# Redesigning a minibinder for an Aurantimicrobium helix-turn-helix protein

The target is a helix-turn-helix protein from Aurantimicrobium.

Target sequence: MTKQAKAALTVFDDLGTSPLGARELAASQLTNDALVLLQTALSSTGVTQKQLAEILGIGESRVSQVVNGDGNLKLTTFARYMRALGYAVTFNVTPVERTSPELTRERRKPAITSSQRKVINP

Starting binder sequence: PSIIERIFERVLRRYVERLPPDEAMFLRFIARRLFRRYISRLEGIPEEELEEVLEAFLEKLVRIVEARNQ

Predicted structure:
């Protein structure tokens, strides 16, 4: 197995426990939850995507793109869509454990001793 | 699509097919999002090793998805 393949496997082994991996997973989880709420709101209200597009003054294809989760969902987009469907959105947060990887600074290799440090004049 | 993307989607399909529908939906979403984030880490890997590497990636994600719902 090549060095590049082994490096990738190491990155993926830490995916759920590294600070970077934990933050990316949290971002993905919240975005998916928001999309489920939007889809549920459409189902519960009986509002069609065409009707939602008319309410918002935008194209039906854009509504479909948003509802199907193509890309990052902006908070402002989510709020406008939910409001058009009759919902106010609020948030609550819960602390993670203080030892959780999300709160740990990404480790950088320590600089080798000061003899290797470049001095950059401002 | 690139060869890396084609292999990823083929491997993803195999894992998605083994999950209940709600977990399958979440796996597809998170795997594609994270794959895009990490695709540069796959550059330079020989094609014959890509499937094994991507299987390891998806095995990890499946475990995370299953733990979230249990």
């Amino acid at each position: 197995m090549t060095k590049q393949a082994k490096a990738a496997l190491t990155v993926f082994d830490d995916l759920g426990t590294s600070p970077l991996g934990a933050r990316e997973l949290a971002a993905s989880q919240l975005t998916n939850d928001a999309l489920v709420l939007l889809q549920t709101a459409l189902s519960s209200t009986g509002v069609t995507q065409k009707q939602l597009a008319e309410i918002l003054g935008i194209g039906e294809s854009r509504v479909s793109q948003v509802v199907n989760g193509d890309g990052n969902l902006k908070l402002t987009t989510f709020a406008r869509y939910m409001r058009a469907l009759g919902y106010a959105v609020t948030f609550n947060v819960t602390p993670v454990e203080r030892t959780s990887p999300e709160l740990t600074r990404e480790r950088r290799k320590p600089a080798i001793t000061s003899s290797q440090r470049k001095v950059i004049n401002p | 699509p690139s060869i890396i993307e084609r292999i990823f989607e083929r491997v993803l399909r195999r894992y998605v097919e083994r999950l209940p529908p709600d977990e399958a939906m979440f796996l597809r979403f998170i795997a594609r999002r994270l794959f895009r984030r990490y695709i540069s880490r796959l550059e330079g890997i020989p094609e014959e090793e890509l499937e094994e590497v991507l299987e390891a990636f998806l095995e990890k994600l499946v475990r995370i998805v299953e733990a979230r719902n249990q």

All structures and shifts in binding described here come from computer predictions, not from measurements.

## Round 1: Asp26, Val30, Tyr49

Is giving the binder aspartate in place of Phe26, valine in place of Ile30 and tyrosine in place of Glu49 likely to harm binding? Yes, it is predicted to be harmful, so the starting design remains the baseline.

The binder's Glu49 hydrogen bonds to both the backbone and side chain of target Thr2, whereas tyrosine only rests against target Ala5. Asp26 trades aromatic packing for a hydrogen bond to target Asn32, and Val30 touches target Gln29 instead of Leu25. The lost Thr2 bonds are one plausible cost.

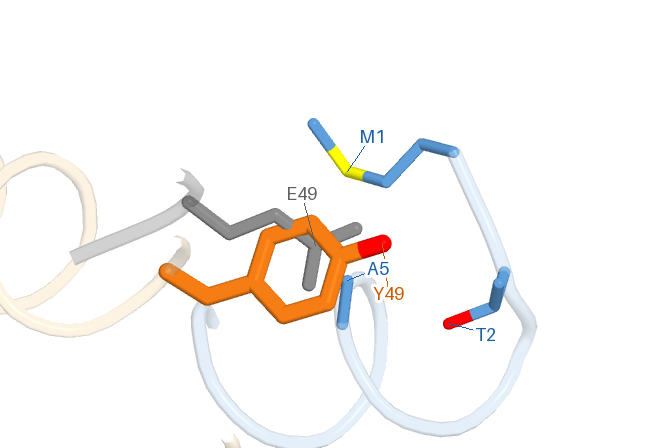
Tyrosine in place of Glu49 near target Met1, Thr2 and Ala5, with the old side chain gray, the new one orange and target residues blue. Throughout, dashed lines are the polar contacts of just the one model drawn; the text goes by what most predictions agree on, which may be fewer bonds.

## Round 2: Met30, Lys49

Is the variant with methionine in place of Ile30 and lysine in place of Glu49 going to bind worse? Yes, the prediction is worse, and the baseline stays.

The complex cannot be modelled reliably, so its contacts are unknown. Lysine reverses the charge and cannot accept hydrogen bonds from target Thr2 as glutamate can, which may contribute.

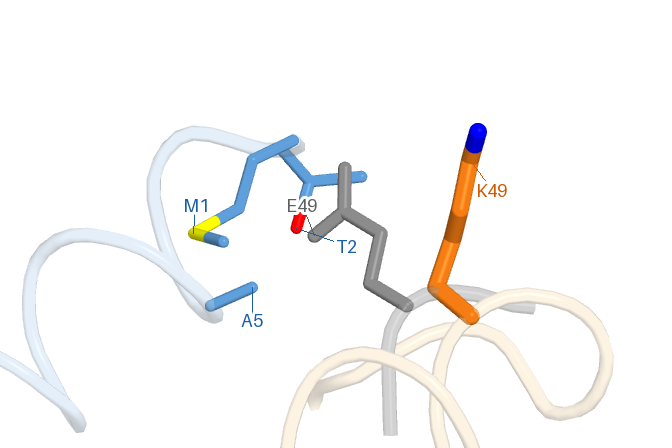
Lysine in place of Glu49, with target Met1, Thr2 and Ala5.

## Round 3: Phe38, Leu45

Is binding diminished with phenylalanine in place of Tyr38 and leucine in place of Ile45? Yes, predicted binding is diminished, and neither change is kept.

In the baseline, Tyr38 on the binder's second helix lies against target Val11, Phe12 and Leu15, while Ile45 in the following loop meets target Gln4 and Ala5. Both changes look mild, but the variant has no dependable placement to explain the result.

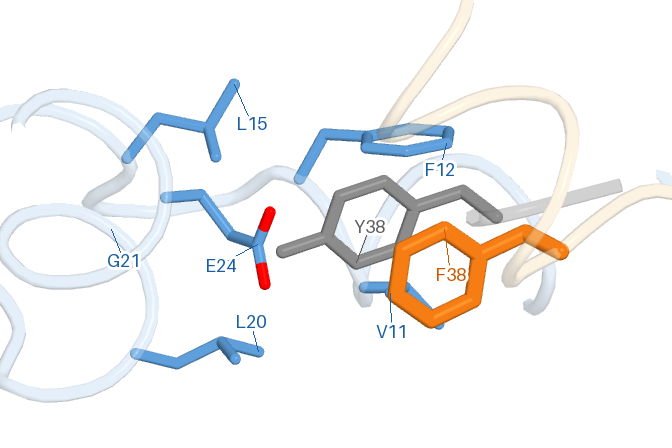
Phenylalanine in place of Tyr38, with target Val11, Phe12 and Leu15.

## Round 4: His56, Trp68

Does the design bind better with histidine in place of Ala56 and tryptophan in place of Arg68? Yes, it is predicted to bind better, and it becomes the baseline.

Both sit on the binder's third helix. Alanine hardly reaches target Leu9, but histidine packs against it and hydrogen bonds to target Asp13. Tryptophan gives up arginine's hydrogen bond to target Gln29 and salt bridge to Asp33, laying its ring against target Leu25 and Gln29. The binder's Tyr38 also gains a hydrogen bond to the backbone of target Gly21. Either change could carry the benefit.

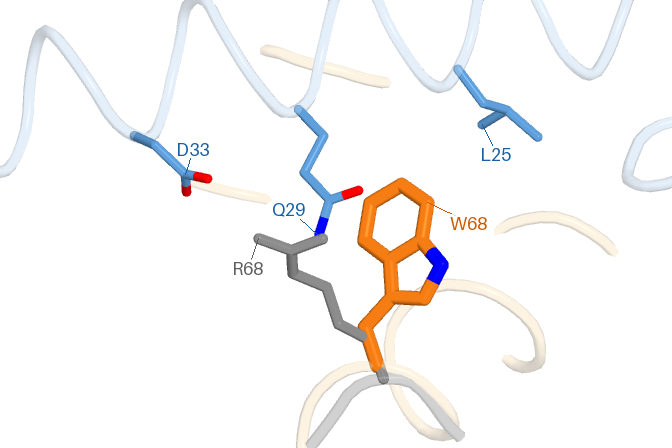
Tryptophan in place of Arg68, with target Leu25, Gln29 and Asp33.

## Round 5: Met26, Asn38

Would methionine in place of Phe26 and asparagine in place of Tyr38 be a gain or a loss for binding? A large predicted loss, so the baseline holds.

Methionine preserves the contact with target Asn32. Asparagine keeps only target Phe12, losing Val11, Leu15, Leu20 and the bond to Gly21. A short polar side chain probably covers too little of this hydrophobic patch.

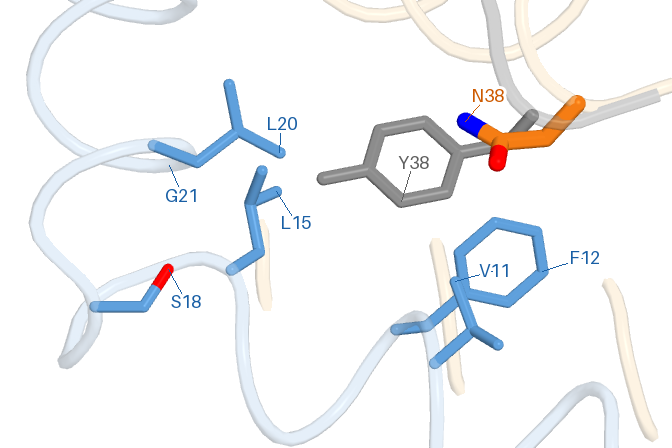
Asparagine in place of Tyr38, with target Val11, Phe12, Leu15, Leu20 and Gly21.

## Round 6: Phe38, Val43, Tyr56, Met57

Suppose the binder had phenylalanine in place of Tyr38, valine in place of Glu43, tyrosine in place of His56 and methionine in place of Phe57. Would that be an upgrade? No, a predicted downgrade, and the set is dropped.

Phe38 lacks the hydroxyl to bond with target Gly21, and both it and Met57 lose contact with target Leu15. Tyr56 retains the bond to target Asp13, while Val43 only grazes target Gln4. Thinner packing on the hydrophobic patch may be responsible, though no change is isolated.

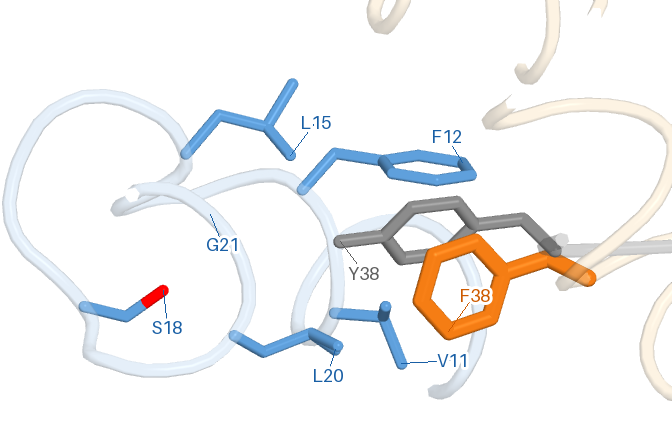
Phenylalanine in place of Tyr38, with target Val11, Phe12, Leu15, Leu20 and Gly21.

## Round 7: Gln34, Gln41, Ser64

Are glutamine in place of Leu34, glutamine in place of Arg41 and serine in place of Ile64 likely to be harmful? Yes, very harmful to predicted binding, so the baseline stands.

The binder's Leu34 packs against target Glu24 and Leu25, and its Ile64 against target Leu15 and Leu25. Their replacements form hydrogen bonds instead, to target Ser28 and the Leu15 backbone respectively, while Gln41 settles against target Val11. The new bonds apparently cannot repay the lost nonpolar packing, perhaps because polar groups must shed water to form them.

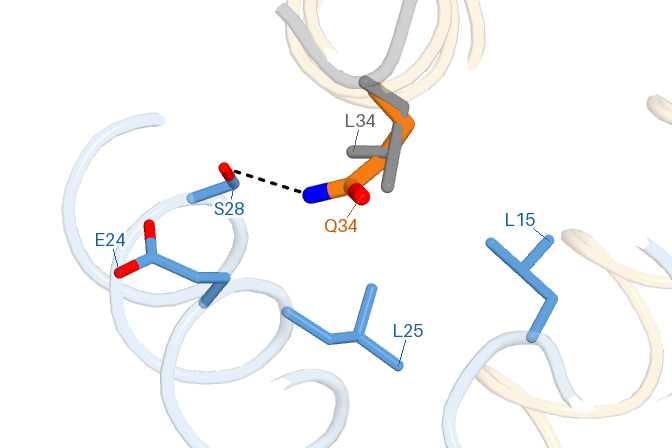
Glutamine in place of Leu34, with target Leu15, Glu24, Leu25 and Ser28.

## Round 8: Pro34, Asp49, Met57

Will the variant with proline in place of Leu34, aspartate in place of Glu49 and methionine in place of Phe57 bind worse? Yes, far worse by prediction, and it is set aside.

No trustworthy structure of the complex emerges, leaving only general chemistry as a guide. Proline tends to disrupt helices, and the shorter aspartate may struggle to reach target Thr2.

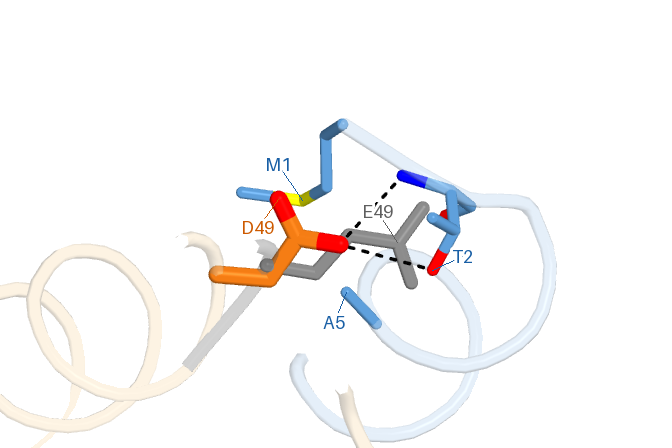
Aspartate in place of Glu49, with target Met1, Thr2 and Ala5.

## Round 9: Phe45, Trp64

Is binding diminished with phenylalanine in place of Ile45 and tryptophan in place of Ile64? Yes, computed binding falls sharply, and both isoleucines stay.

The binder's Ile45 fits against target Gln4 and Ala5, and its Ile64 against target Leu15 and Leu25. Bulky rings might crowd either site, but the variant's position is too uncertain to confirm that.

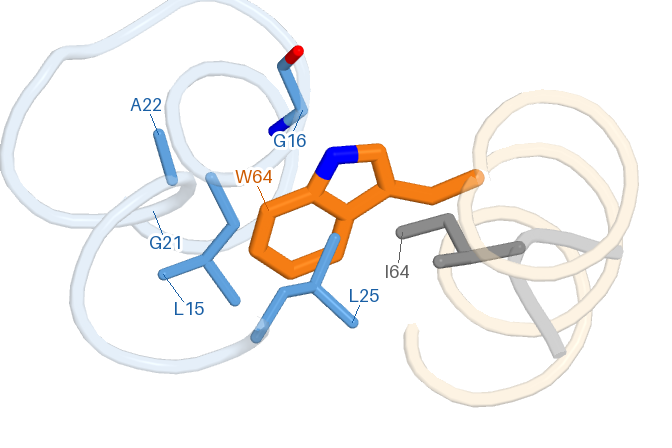
Tryptophan in place of Ile64, with target Leu15, Gly16 and Leu25.

## Round 10: Gln25, Phe33, Asp43

Does the design bind better with glutamine in place of Met25, phenylalanine in place of Arg33 and aspartate in place of Glu43? Yes, modelled binding improves, and all three enter the baseline.

On the binder's second helix, Phe33 exchanges arginine's hydrogen bond to target Asn72 for packing against target Ala27 and Ser28, whose small side chains plausibly leave room for a ring. Gln25 and Asp43 only brush the target. That makes Phe33 the likeliest contributor, although it is never tested alone.

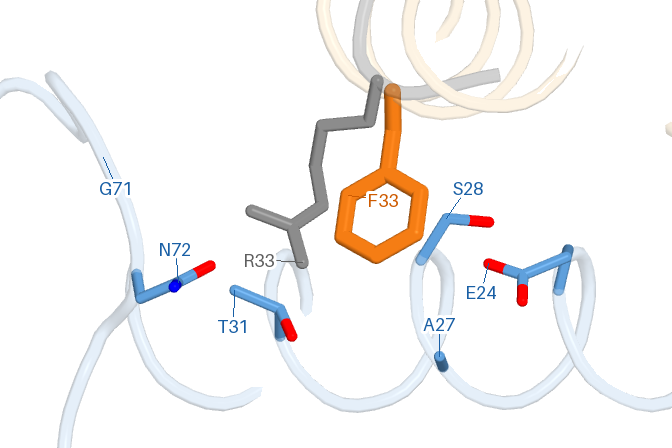
Phenylalanine in place of Arg33, with target Ala27, Ser28 and Asn72.

## Round 11: Gln26, Phe38, Val41, Ile58

Would glutamine in place of Phe26, phenylalanine in place of Tyr38, valine in place of Arg41 and isoleucine in place of Leu58 be a gain or a loss? A predicted gain, and all four carry forward.

Where the binder's Arg41 skims the surface, valine packs against target Ala8, Val11 and Phe12, a sensible nonpolar match. Phe38 holds target Val11, Leu15 and Leu20 while trading Phe12 for Glu24. Gln26 makes little contact, and Ile58 has no consistent partner on the target. Phe38 also appears in two earlier losing sets, so the accompanying changes seem to matter.

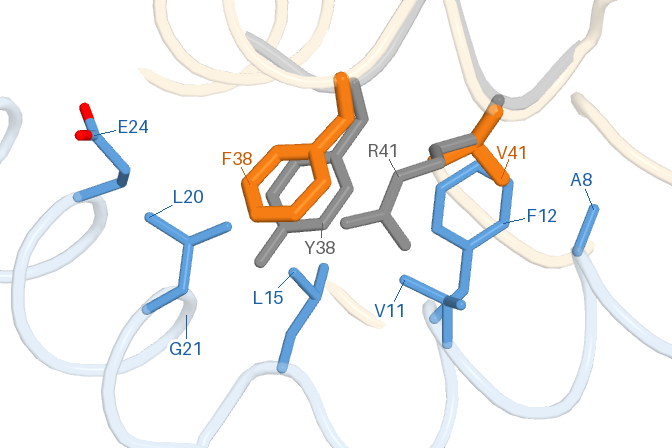
Phenylalanine in place of Tyr38 and valine in place of Arg41, with target Ala8, Val11, Phe12 and Leu15.

## Round 12: Tyr37, Gln44, Phe49

Suppose someone put tyrosine in place of Arg37, glutamine in place of Gly44 and phenylalanine in place of Glu49. Would that be an upgrade? No, a steep predicted downgrade, leaving the baseline unchanged.

Tyr37 still touches target Glu24 but cannot form the salt bridge. Phe49 still touches target Met1 and Thr2 but loses the hydrogen bonds. Gln44 adds packing against target Gln4. The result suggests that contact alone cannot substitute for well-matched polar partners.

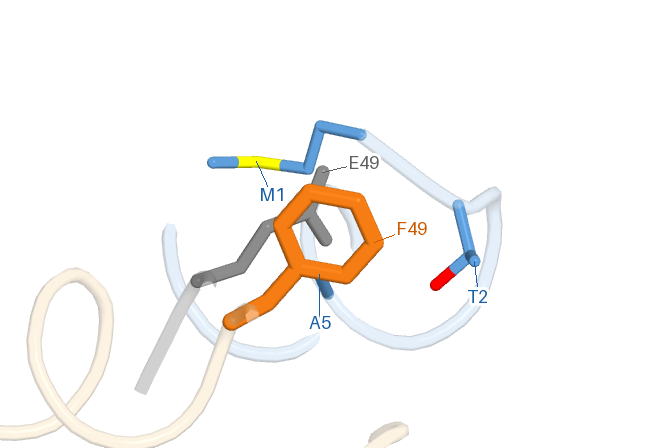
Phenylalanine in place of Glu49, with target Met1, Thr2 and Ala5.

## Round 13: Tyr38, Leu45

Are tyrosine in place of Phe38 and leucine in place of Ile45 likely to hurt binding? Yes, they are expected to hurt, and neither is adopted.

Tyr38 gains target Phe12 but loses Leu20, while Leu45 keeps isoleucine's partners. Elsewhere, the binder's Val41 and Phe57 lose target Val11 and Leu15 respectively. Leu45 also features in the round 3 loss, which hints that shape matters in this loop.

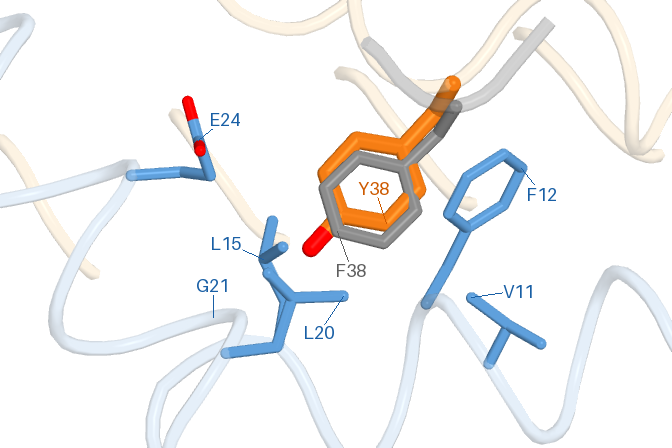
Tyrosine in place of Phe38, with target Val11, Phe12, Leu15 and Leu20.

## Round 14: Leu33, Ile52

Is the variant with leucine in place of Phe33 and isoleucine in place of Glu52 going to bind worse? Yes, worse in the model, so the baseline remains.

Leu33 reaches target Ser28 but no longer Ala27, and Ile52 nearly loses touch with target Met1. Either retreat could account for the decline, despite added packing elsewhere.

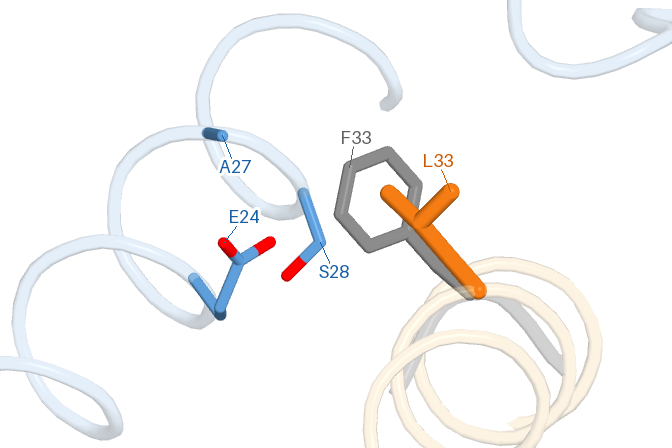
Leucine in place of Phe33, with target Glu24, Ala27 and Ser28.

## Round 15: Thr30, Tyr68

Is binding diminished with threonine in place of Ile30 and tyrosine in place of Trp68? No, predicted binding is about the same, and the baseline is retained.

Thr30 turns packing against target Ser28 into a hydrogen bond. Tyr68 keeps target Gln29, loses Leu25 and bonds to Asp33. The new polar contacts may roughly offset the lost packing.

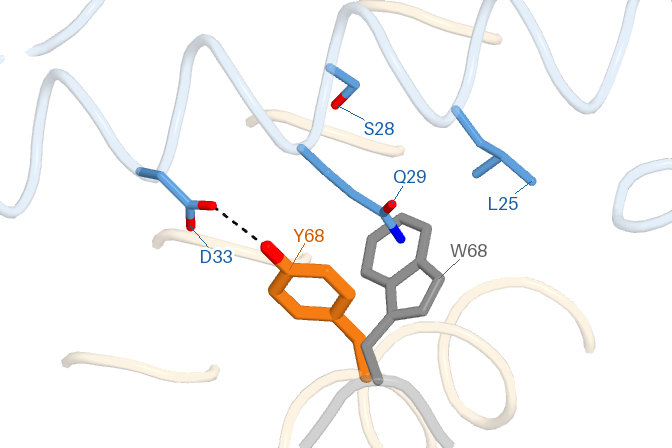
Tyrosine in place of Trp68, with target Leu25, Gln29 and Asp33.

## Round 16: Lys37, Arg44

Does the design bind better with lysine in place of Arg37 and arginine in place of Gly44? No, the prediction is about level, so neither is carried forward.

Lys37 lies against target Glu24 without the salt bridge, though its positive charge may preserve some attraction. Arg44, like the glycine before it in the binder's loop, scarcely meets target Gln4.

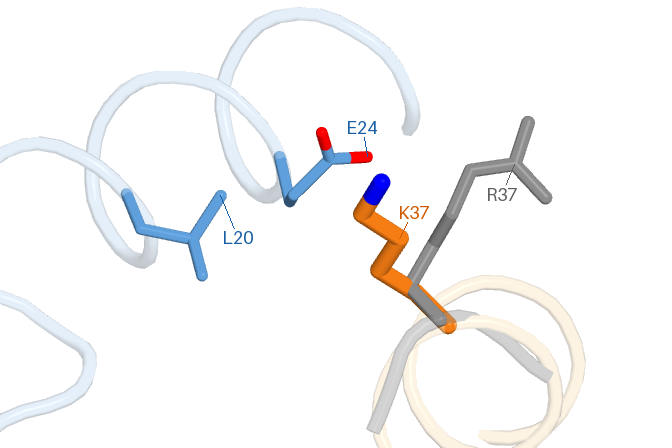
Lysine in place of Arg37, with target Leu20 and Glu24.

## Round 17: Gly38, Ile49

Would glycine in place of Phe38 and isoleucine in place of Glu49 be a gain or a loss? A large loss in computed binding, and both are rejected.

Glycine removes the ring covering target Val11, Leu15, Leu20 and Glu24, and may also loosen the binder's helix. Ile49 shifts onto target Gln4 and Ala5, forfeiting the Thr2 bonds. Both changes could contribute.

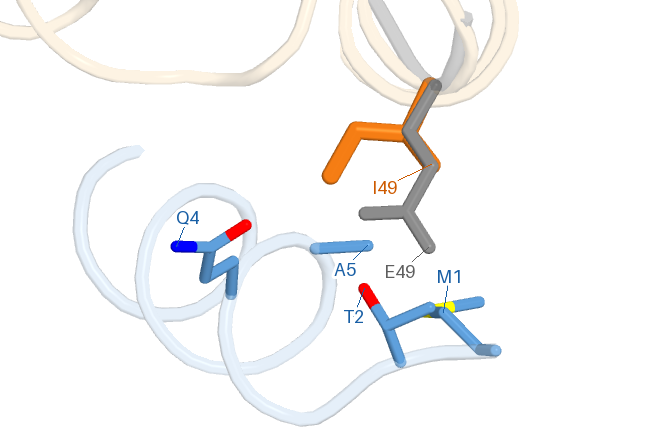
Isoleucine in place of Glu49, with target Met1, Thr2, Gln4 and Ala5.

## The final design

The best design is the round 11 baseline, predicted to bind far better than the start and modelled with a confident interface. It carries Gln25, Gln26, Phe33, Phe38, Val41, Asp43, His56, Ile58 and Trp68.

Final sequence: PSIIERIFERVLRRYVERLPPDEAQQLRFIARFLFRRFISVLDGIPEEELEEVLEHFIEKLVRIVEAWNQ

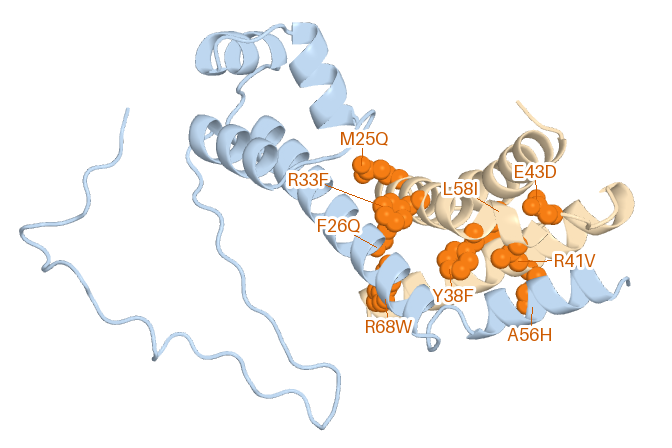
The final complex, with the target pale blue, the binder pale orange and side chains that differ from the start as orange spheres.

## What this target wants

Because every change comes bundled with others, preferences at single positions are inferences. The predictions favor nonpolar cover for target Ala8, Val11, Phe12, Leu15 and Leu20, supplied by an aromatic ring at binder position 38, a compact Val41, Leu42 and Phe57. Along the target helix spanning Glu24 to Leu35, they favor hydrophobic binder residues at 34 and 64 and rings at 33 and 68. The binder's Phe29 packs there too, but is never varied.

The favored polar residues have specific partners: the binder's Glu49 with target Thr2, a side chain at 56 that packs against target Leu9 while bonding to Asp13, and a positive charge at 37 beside target Glu24. Every set that replaces Glu49 lowers predicted binding.

The predictions argue against small side chains such as glycine or asparagine at binder position 38, polar replacements at 34 and 64 together, proline within the second helix, tryptophan at 64, and leucine or phenylalanine in place of Ile45.